Researcher: The target is a polyketide biosynthesis acyl carrier protein from Actinomycetes, possibly one domain of it. The binder is a 113-residue nanobody, numbered sequentially along the chain.
Target sequence: MNQVEQAVRAAIVEILPDLPAAEITRDKSLRDLGADSVDRVEIISLLLHRLERAEPISNFAHIPDIGALIEHLSRGNS
Starting binder sequence: DVQLQASGGGSVQAGGSLRLSCVASQNISSFLTLGWYRQVPGSQRERVALIGGDSITYAGSVEGRFTISRDNAKNSIYLQMNNLKPEDSAVYYCRAFGGGVYWGQGTQVTVSS

Here is the predicted structure of the unmutated complex.
């Protein structure tokens, strides 16, 4: 599991602490995992902070699932 | 190293009111979200009220009865709880989010019927 994927999984669990880690699969969206709009903003903000990325949260509005999220955040960092 | 201190809990009869306070060790305007959560023994913490930017959100069960507010000059957030019900009994936690998740210690609210 790469560093970006580990960061994504950790952020999701931190914001949704009751979510079993096994439920986090690349084909699911944050909404599928039970994240409401506030949860999604917090997850993205935490990732941008921790991965030291300077991009607007609106860039994430079109990302359909966790796999695409990992790929987006991996661009330019691997 | 953000520290949050919650206070104002206590015992009250159903229909009564309480006001919770939470004081932060740093400027609260730097956080993305500020909120109150509650937990009964054996259950998960649930979000009760949240301030994010200019937006305020409430759990459906408390909407119309609870009001979250903030005072940036005092580095404080508040929860005004009116028309309290026995099901509102819980430990209430304040929470700040920005760069990380920070929790206050709980303050017990007990509503007797």
């Amino acid at each position: 599991m790469n560093q970006v994927e580990q960061a994504v999984r950790a952020a999701i669990v931190e914001i949704l602490p009751d979510l079993p880690a096994a439920e986090i699969t690349r084909d699911k969206s944050l909404r599928d995992l039970g994240a409401d709009s506030v949860d999604r903003v917090e997850i993205i903000s935490l990732l941008l902070h921790r991965l030291e990325r300077a991009e607007p949260i609106s860039n994430f509005a079109h990302i359909p699932d966790i796999g695409a999220l990992i790929e987006h955040l991996s661009r330019g960092n691997s | 190293d953000v520290q949050l201190q919650a206070s104002g809990g206590g015992s009250v009869q159903a229909g009564g009111s309480l006001r919770l306070s939470c004081v932060a060790s740093q400027n609260i305007s730097s956080f993305l979200t500020l909120g109150w959560y509650r937990q009964v023994p054996g259950s998960q913490r649930e979000r009760v009220a949240l301030i994010g930017g200019d937006s305020i959100t409430y759990a459906g069960s408390v909407e119309g009865r609870f009001t979250i507010s903030r005072d940036n000059a005092k580095n404080s957030i508040y929860l005004q709880m009116n028309n309290l019900k026995p099901e509102d009994s819980a430990v209430y936690y304040c929470r700040a989010f920005g760069g990380g998740v920070y929790w206050g210690q709980g303050t017990q609210v007990t509503v007797s019927s």
What does the site look like?

Modeller: It is largely helical and rich in acid. Target residues E14, D39 and E42 sit on helices, D18 and D36 in loops. Among them lie greasy I15, V38 and L46, with S45, H49 and R50 completing the site. In the starting model, binder R47 (framework) forms salt bridges with D36 and D39, and R95 (CDR3) forms one with E42. T33 (CDR1) hydrogen-bonds to E42, Q44 (framework) rests on D18, and L50 (CDR2) covers V38. Structures and outcomes alike are computed; every change in binding here is a prediction, not a measurement.

Researcher: The starting design is the current lead. The first round is F97H + V101Y, both in CDR3. F97 lies against I15, E42 and L46, and V101 against E14. I only have budget for variants that improve binding. Does this pair qualify?

Modeller: It doesn't; predicted binding goes down, and the lead stays. Neither new side chain is placed confidently, so no new contacts can be read. Histidine is more polar than phenylalanine, which may suit I15 and L46 less, but the two replacements can't be separated.

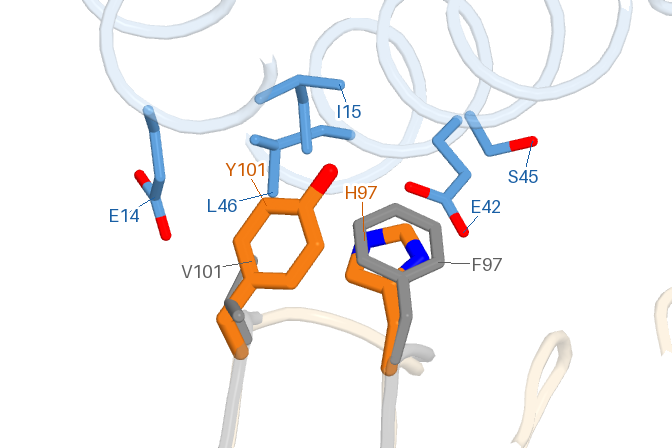
F97H + V101Y laid onto the earlier design's pose, with old side chains gray, new ones orange, and target residues E14, I15, E42, S45 and L46 blue. The close-ups each come from a single predicted structure, whose polar contacts are dashed; the description keeps to bonds found in a majority of the models.

Researcher: Next is G99F, in CDR3. G99 has only marginal contact with L46 and H49. Would the variant be preferred over the current lead for engaging the target?

Modeller: Yes, it is predicted to bind better, and G99F is carried forward. F99 now rests on H49. The likely reason is simple: glycine has no side chain to offer, and phenylalanine adds a broad surface.

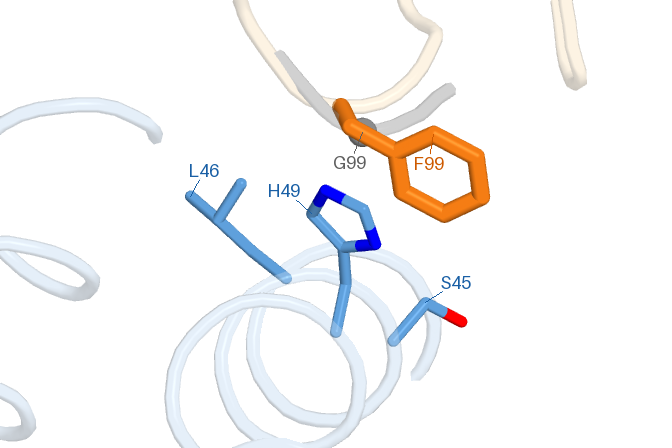
G99F near target residues S45, L46 and H49.

Researcher: This round tries F99W, starting from that F99 on H49. Is predicted binding diminished?

Modeller: No, it is undiminished, but not improved either, so F99 stays in the lead. W99 keeps the contact with H49. Both side chains are large and aromatic, which probably makes them interchangeable here.

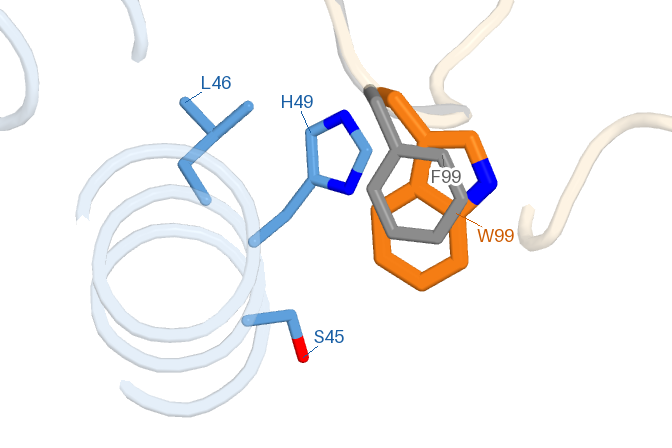
F99W near target residues S45, L46 and H49.

Researcher: Back to position 97, with F97K. In the current lead, F97 touches I15, E42, S45 and L46. Is the variant worse at binding the target?

Modeller: Yes, much worse by prediction, and it is dropped. The lysine has no reliable placement. E42 might seem to invite a positive charge, but setting that charge against I15 and L46 probably costs more than it returns.

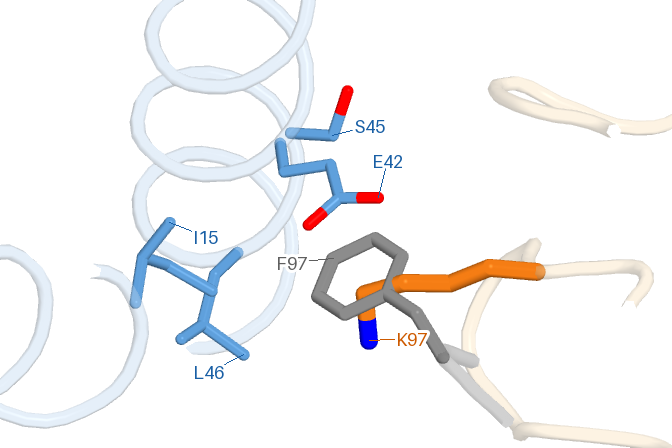
F97K near target residues I15, E42, S45 and L46.

Researcher: Now F99Q, again replacing the phenylalanine that sits on H49. Does it qualify as an improvement?

Modeller: It doesn't; predicted binding is flat, and the lead is unchanged. Q99 still lies against H49. A side chain long enough to reach H49 seems to be sufficient here, aromatic or not.

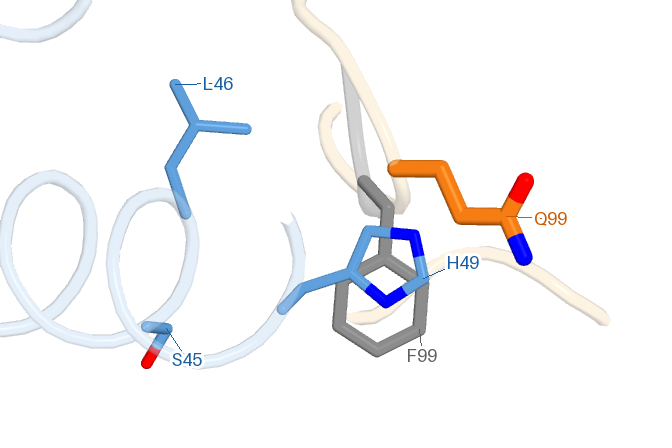
F99Q near target residues S45, L46 and H49.

Researcher: The next replacement is F97L, at the residue covering I15, E42, S45 and L46. Would it be preferred over the current lead?

Modeller: Yes, by a wide margin in the prediction, and F97L is carried forward. L97 keeps I15, E42 and L46 but gives up S45. In CDR1, L32 now reaches S45 and H49, and T33 packs against E42. Leucine is still greasy but has less bulk than phenylalanine, which may leave room for CDR1 to settle in.

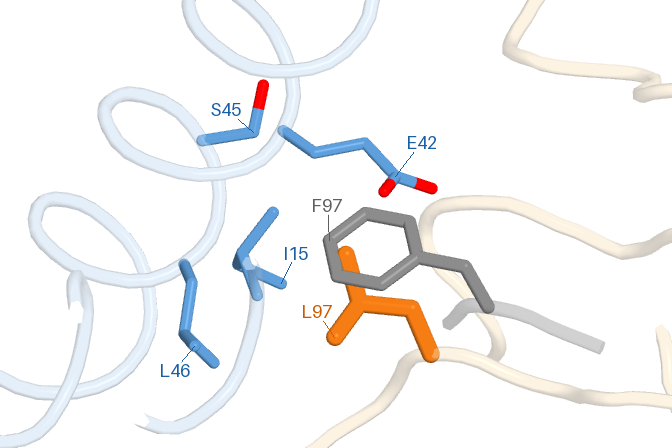
F97L near target residues I15, E42, S45 and L46.

Researcher: This round joins G98Y + F99W. G98 has only slight contact with L46 and H49, while F99 packs on R50 and hydrogen-bonds to it through its backbone. Is predicted binding diminished?

Modeller: No, it is strongly enhanced, and both replacements join the lead. Y98 packs on H49; W99 covers H49 and R50 and keeps its backbone hydrogen bond to R50. The added aromatic surface is a plausible cause. F99W alone was neutral earlier, but that was before F97L, and G98Y has not been tried alone, so the credit stays shared.

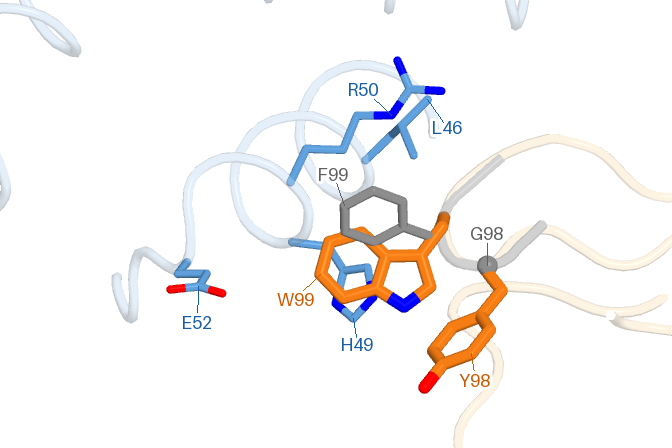
G98Y + F99W near target residues L46, H49, R50 and E52.

Researcher: Next, G100A, also in CDR3. G100 makes only faint contact with E14, L46 and R50. Is the variant worse than the current lead?

Modeller: No, it is predicted to be equivalent, so G100 stays. A100 has the same faint contacts. One small methyl group probably adds too little to matter.

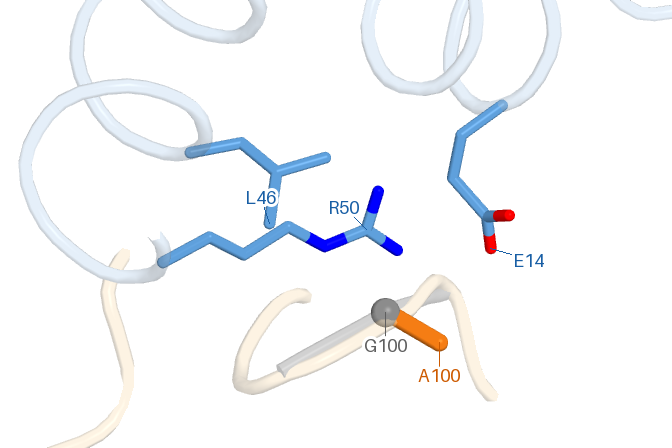
G100A near target residues E14, L46 and R50.

Researcher: Now a pair outside CDR3: L32V + L50G. L32 packs against S45, L46 and H49; L50, in CDR2, only grazes V38 and E42. Does the pair qualify?

Modeller: It doesn't; predicted binding falls steeply, and the lead stands. V32 keeps only S45, and G50 only grazes V38. L97 loses I15, Y98 loses H49, and W99 loses its backbone hydrogen bond to R50. New packing of T33 on V38 and Q44 on D18 doesn't make up for it. Both replacements remove greasy bulk, a likely cause, but the pair doesn't show which matters more.

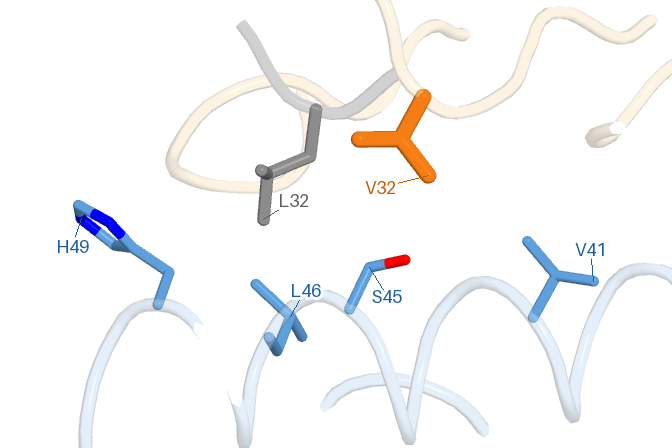
L32V, from the L32V + L50G pair, near target residues V41, S45, L46 and H49.

Researcher: Position 100 again, with G100K. The glycine still has only faint contact with E14, L46 and R50. Would this variant be preferred?

Modeller: No; neither is predicted to bind better, so the glycine remains. K100 does pack on E14, and their charges are opposite, yet no gain follows. The contacts don't explain why.

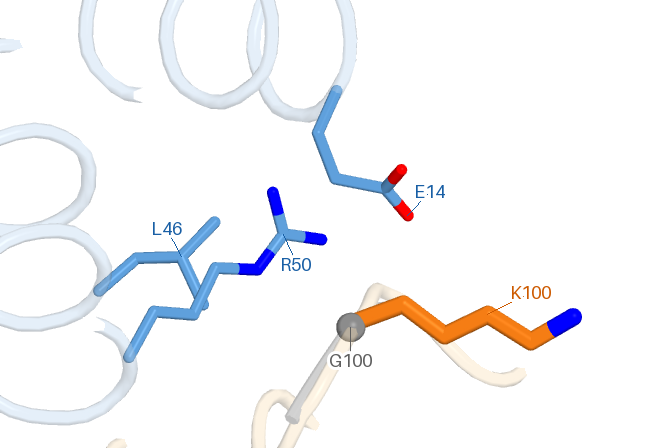
G100K near target residues E14, L46 and R50.

Researcher: V101H is next. V101 packs on E14 and hydrogen-bonds to it through its backbone. Is predicted binding diminished?

Modeller: Yes, severely, and valine is kept. H101 can't be positioned with confidence, so the fate of the E14 contacts is unclear. Histidine is larger and more polar than valine, and this spot may not accommodate that.

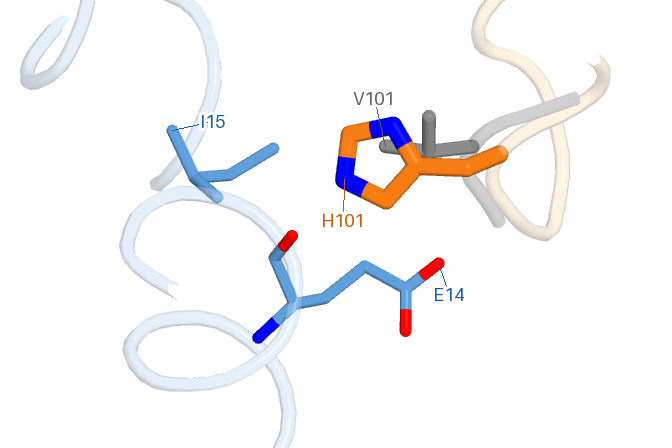
V101H laid onto the earlier design's pose, near target residues E14 and I15.

Researcher: This round puts in two acids, Y98D + G100D. Y98 packs on H49, and G100 has its faint contacts with E14, L46 and R50. Is the variant worse than the current lead?

Modeller: Yes, far worse by prediction, and neither is kept. The model is unsure where both aspartates go. Losing tyrosine's aromatic surface, or bringing negative charge near E14, could each contribute; the pair can't say which.

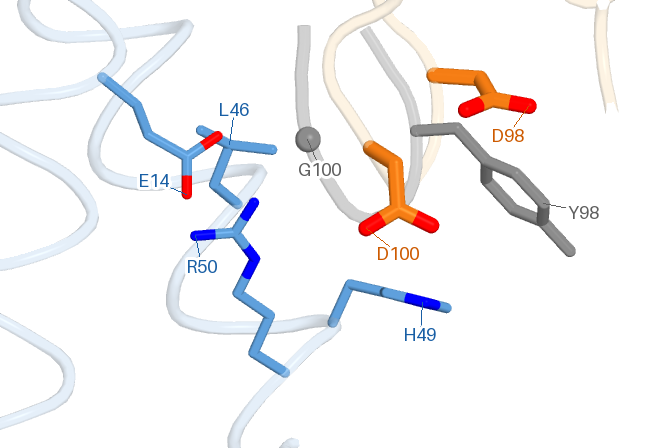
Y98D + G100D near target residues E14, L46, H49 and R50.

Researcher: Now L32T, a single replacement at the CDR1 leucine that touches S45, L46 and H49. Does it qualify?

Modeller: It doesn't; predicted binding drops sharply, and leucine stays. T32 packs on S45 and gains a hydrogen bond to it, but L46 and H49 are lost, and L97 loses I15. One polar bond probably doesn't repay the lost greasy contact.

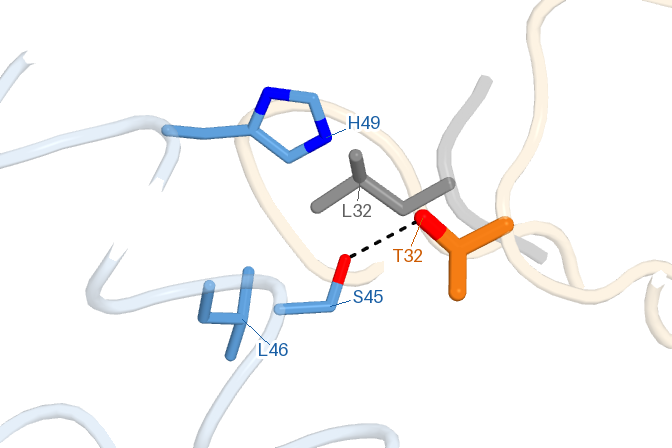
L32T near target residues S45, L46 and H49.

Researcher: L32V now comes alone, against the same leucine contacts with S45, L46 and H49. Would it be preferred over the current lead?

Modeller: No, the lead is predicted to bind better and is retained, though the loss is smaller than with L32T. V32 holds S45 and H49 but not L46. Valine is greasy yet shorter, so it likely covers less.

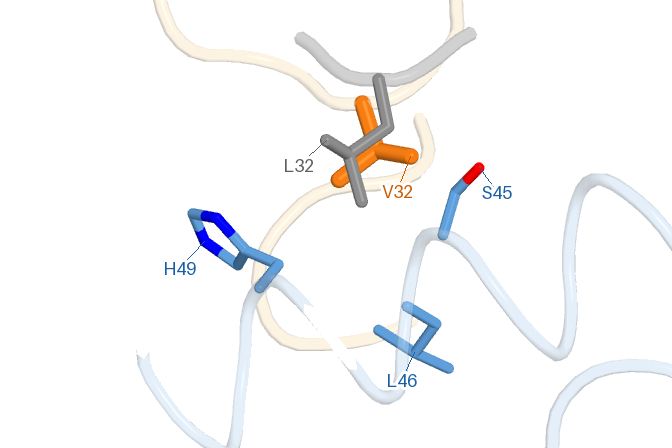
L32V alone near target residues S45, L46 and H49.

Researcher: And the larger option, L32F, in place of the leucine on S45, L46 and H49. Is predicted binding diminished?

Modeller: Yes, by a large amount, so L32 remains. F32 touches S45 and H49 but not L46, and L97 again loses I15. The ring is probably too bulky for a space that leucine fits.

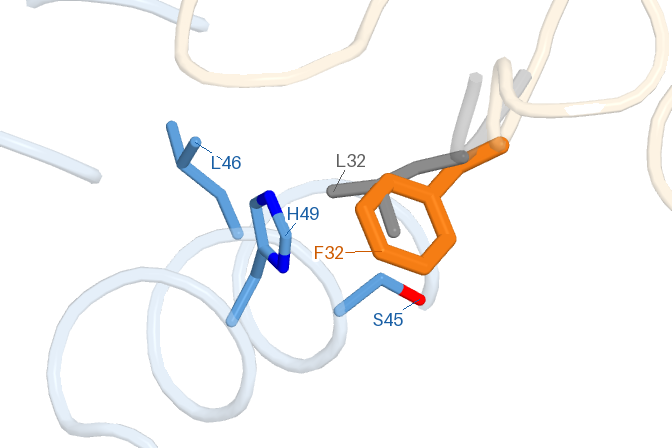
L32F near target residues S45, L46 and H49.

Researcher: This round pairs T57P + V101F. T57, in CDR2, packs on V38; V101 has its packing and backbone hydrogen bond at E14. Is the variant worse than the current lead?

Modeller: Yes, much worse in the prediction, and both are rejected. Neither new residue has a dependable position. Phenylalanine's extra bulk at 101 is a possible cause, but T57P could be responsible too.

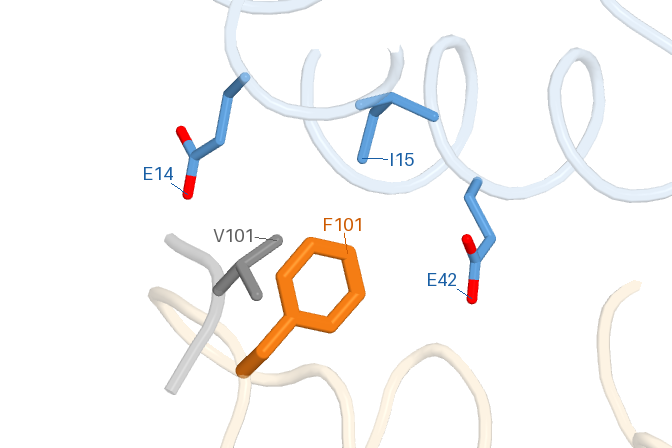
V101F, from the T57P + V101F pair, near target residues E14, I15 and E42.

Researcher: So which design is the overall best?

Modeller: The one carrying F97L, G98Y and G99W, the last reached by way of G99F. It is predicted to bind far better than the starting design, and its modelled interface is confident.
Final binder sequence: DVQLQASGGGSVQAGGSLRLSCVASQNISSFLTLGWYRQVPGSQRERVALIGGDSITYAGSVEGRFTISRDNAKNSIYLQMNNLKPEDSAVYYCRALYWGVYWGQGTQVTVSS

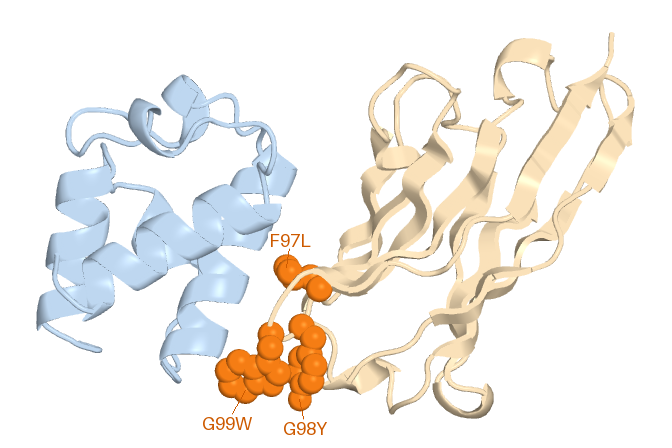
The whole final complex, target pale blue and binder pale orange, with the side chains that differ from the start shown as orange spheres.

Researcher: What does this target want from a binder?

Modeller: The predictions favor a greasy core framed by charge pairs. At 97, use leucine against I15, E42 and L46: phenylalanine is weaker, lysine much weaker, and histidine was doubtful in a pair. At 32, keep leucine on S45, L46 and H49; valine, threonine and phenylalanine all lose ground.

At 99, a side chain that reaches H49 helps, and phenylalanine, tryptophan and glutamine looked alike before F97L. Tyrosine at 98 with tryptophan at 99 is favored as a pair over H49 and R50. At 101, keep valine beside E14: histidine alone is costly, and both larger aromatics fared badly, though only in pairs. Position 100 tolerates alanine or lysine without benefit.

The arginines at 47 and 95 answer the acids D36, D39 and E42, and T33 and Q44 add hydrogen bonds to E42 and D18. These four were never varied, so their value is inferred from the modelled contacts alone. Avoid charge at 97, polarity or extra bulk at 32, and, more tentatively, acids at 98 and 100, proline at 57 and glycine at 50, which were tried only in combination.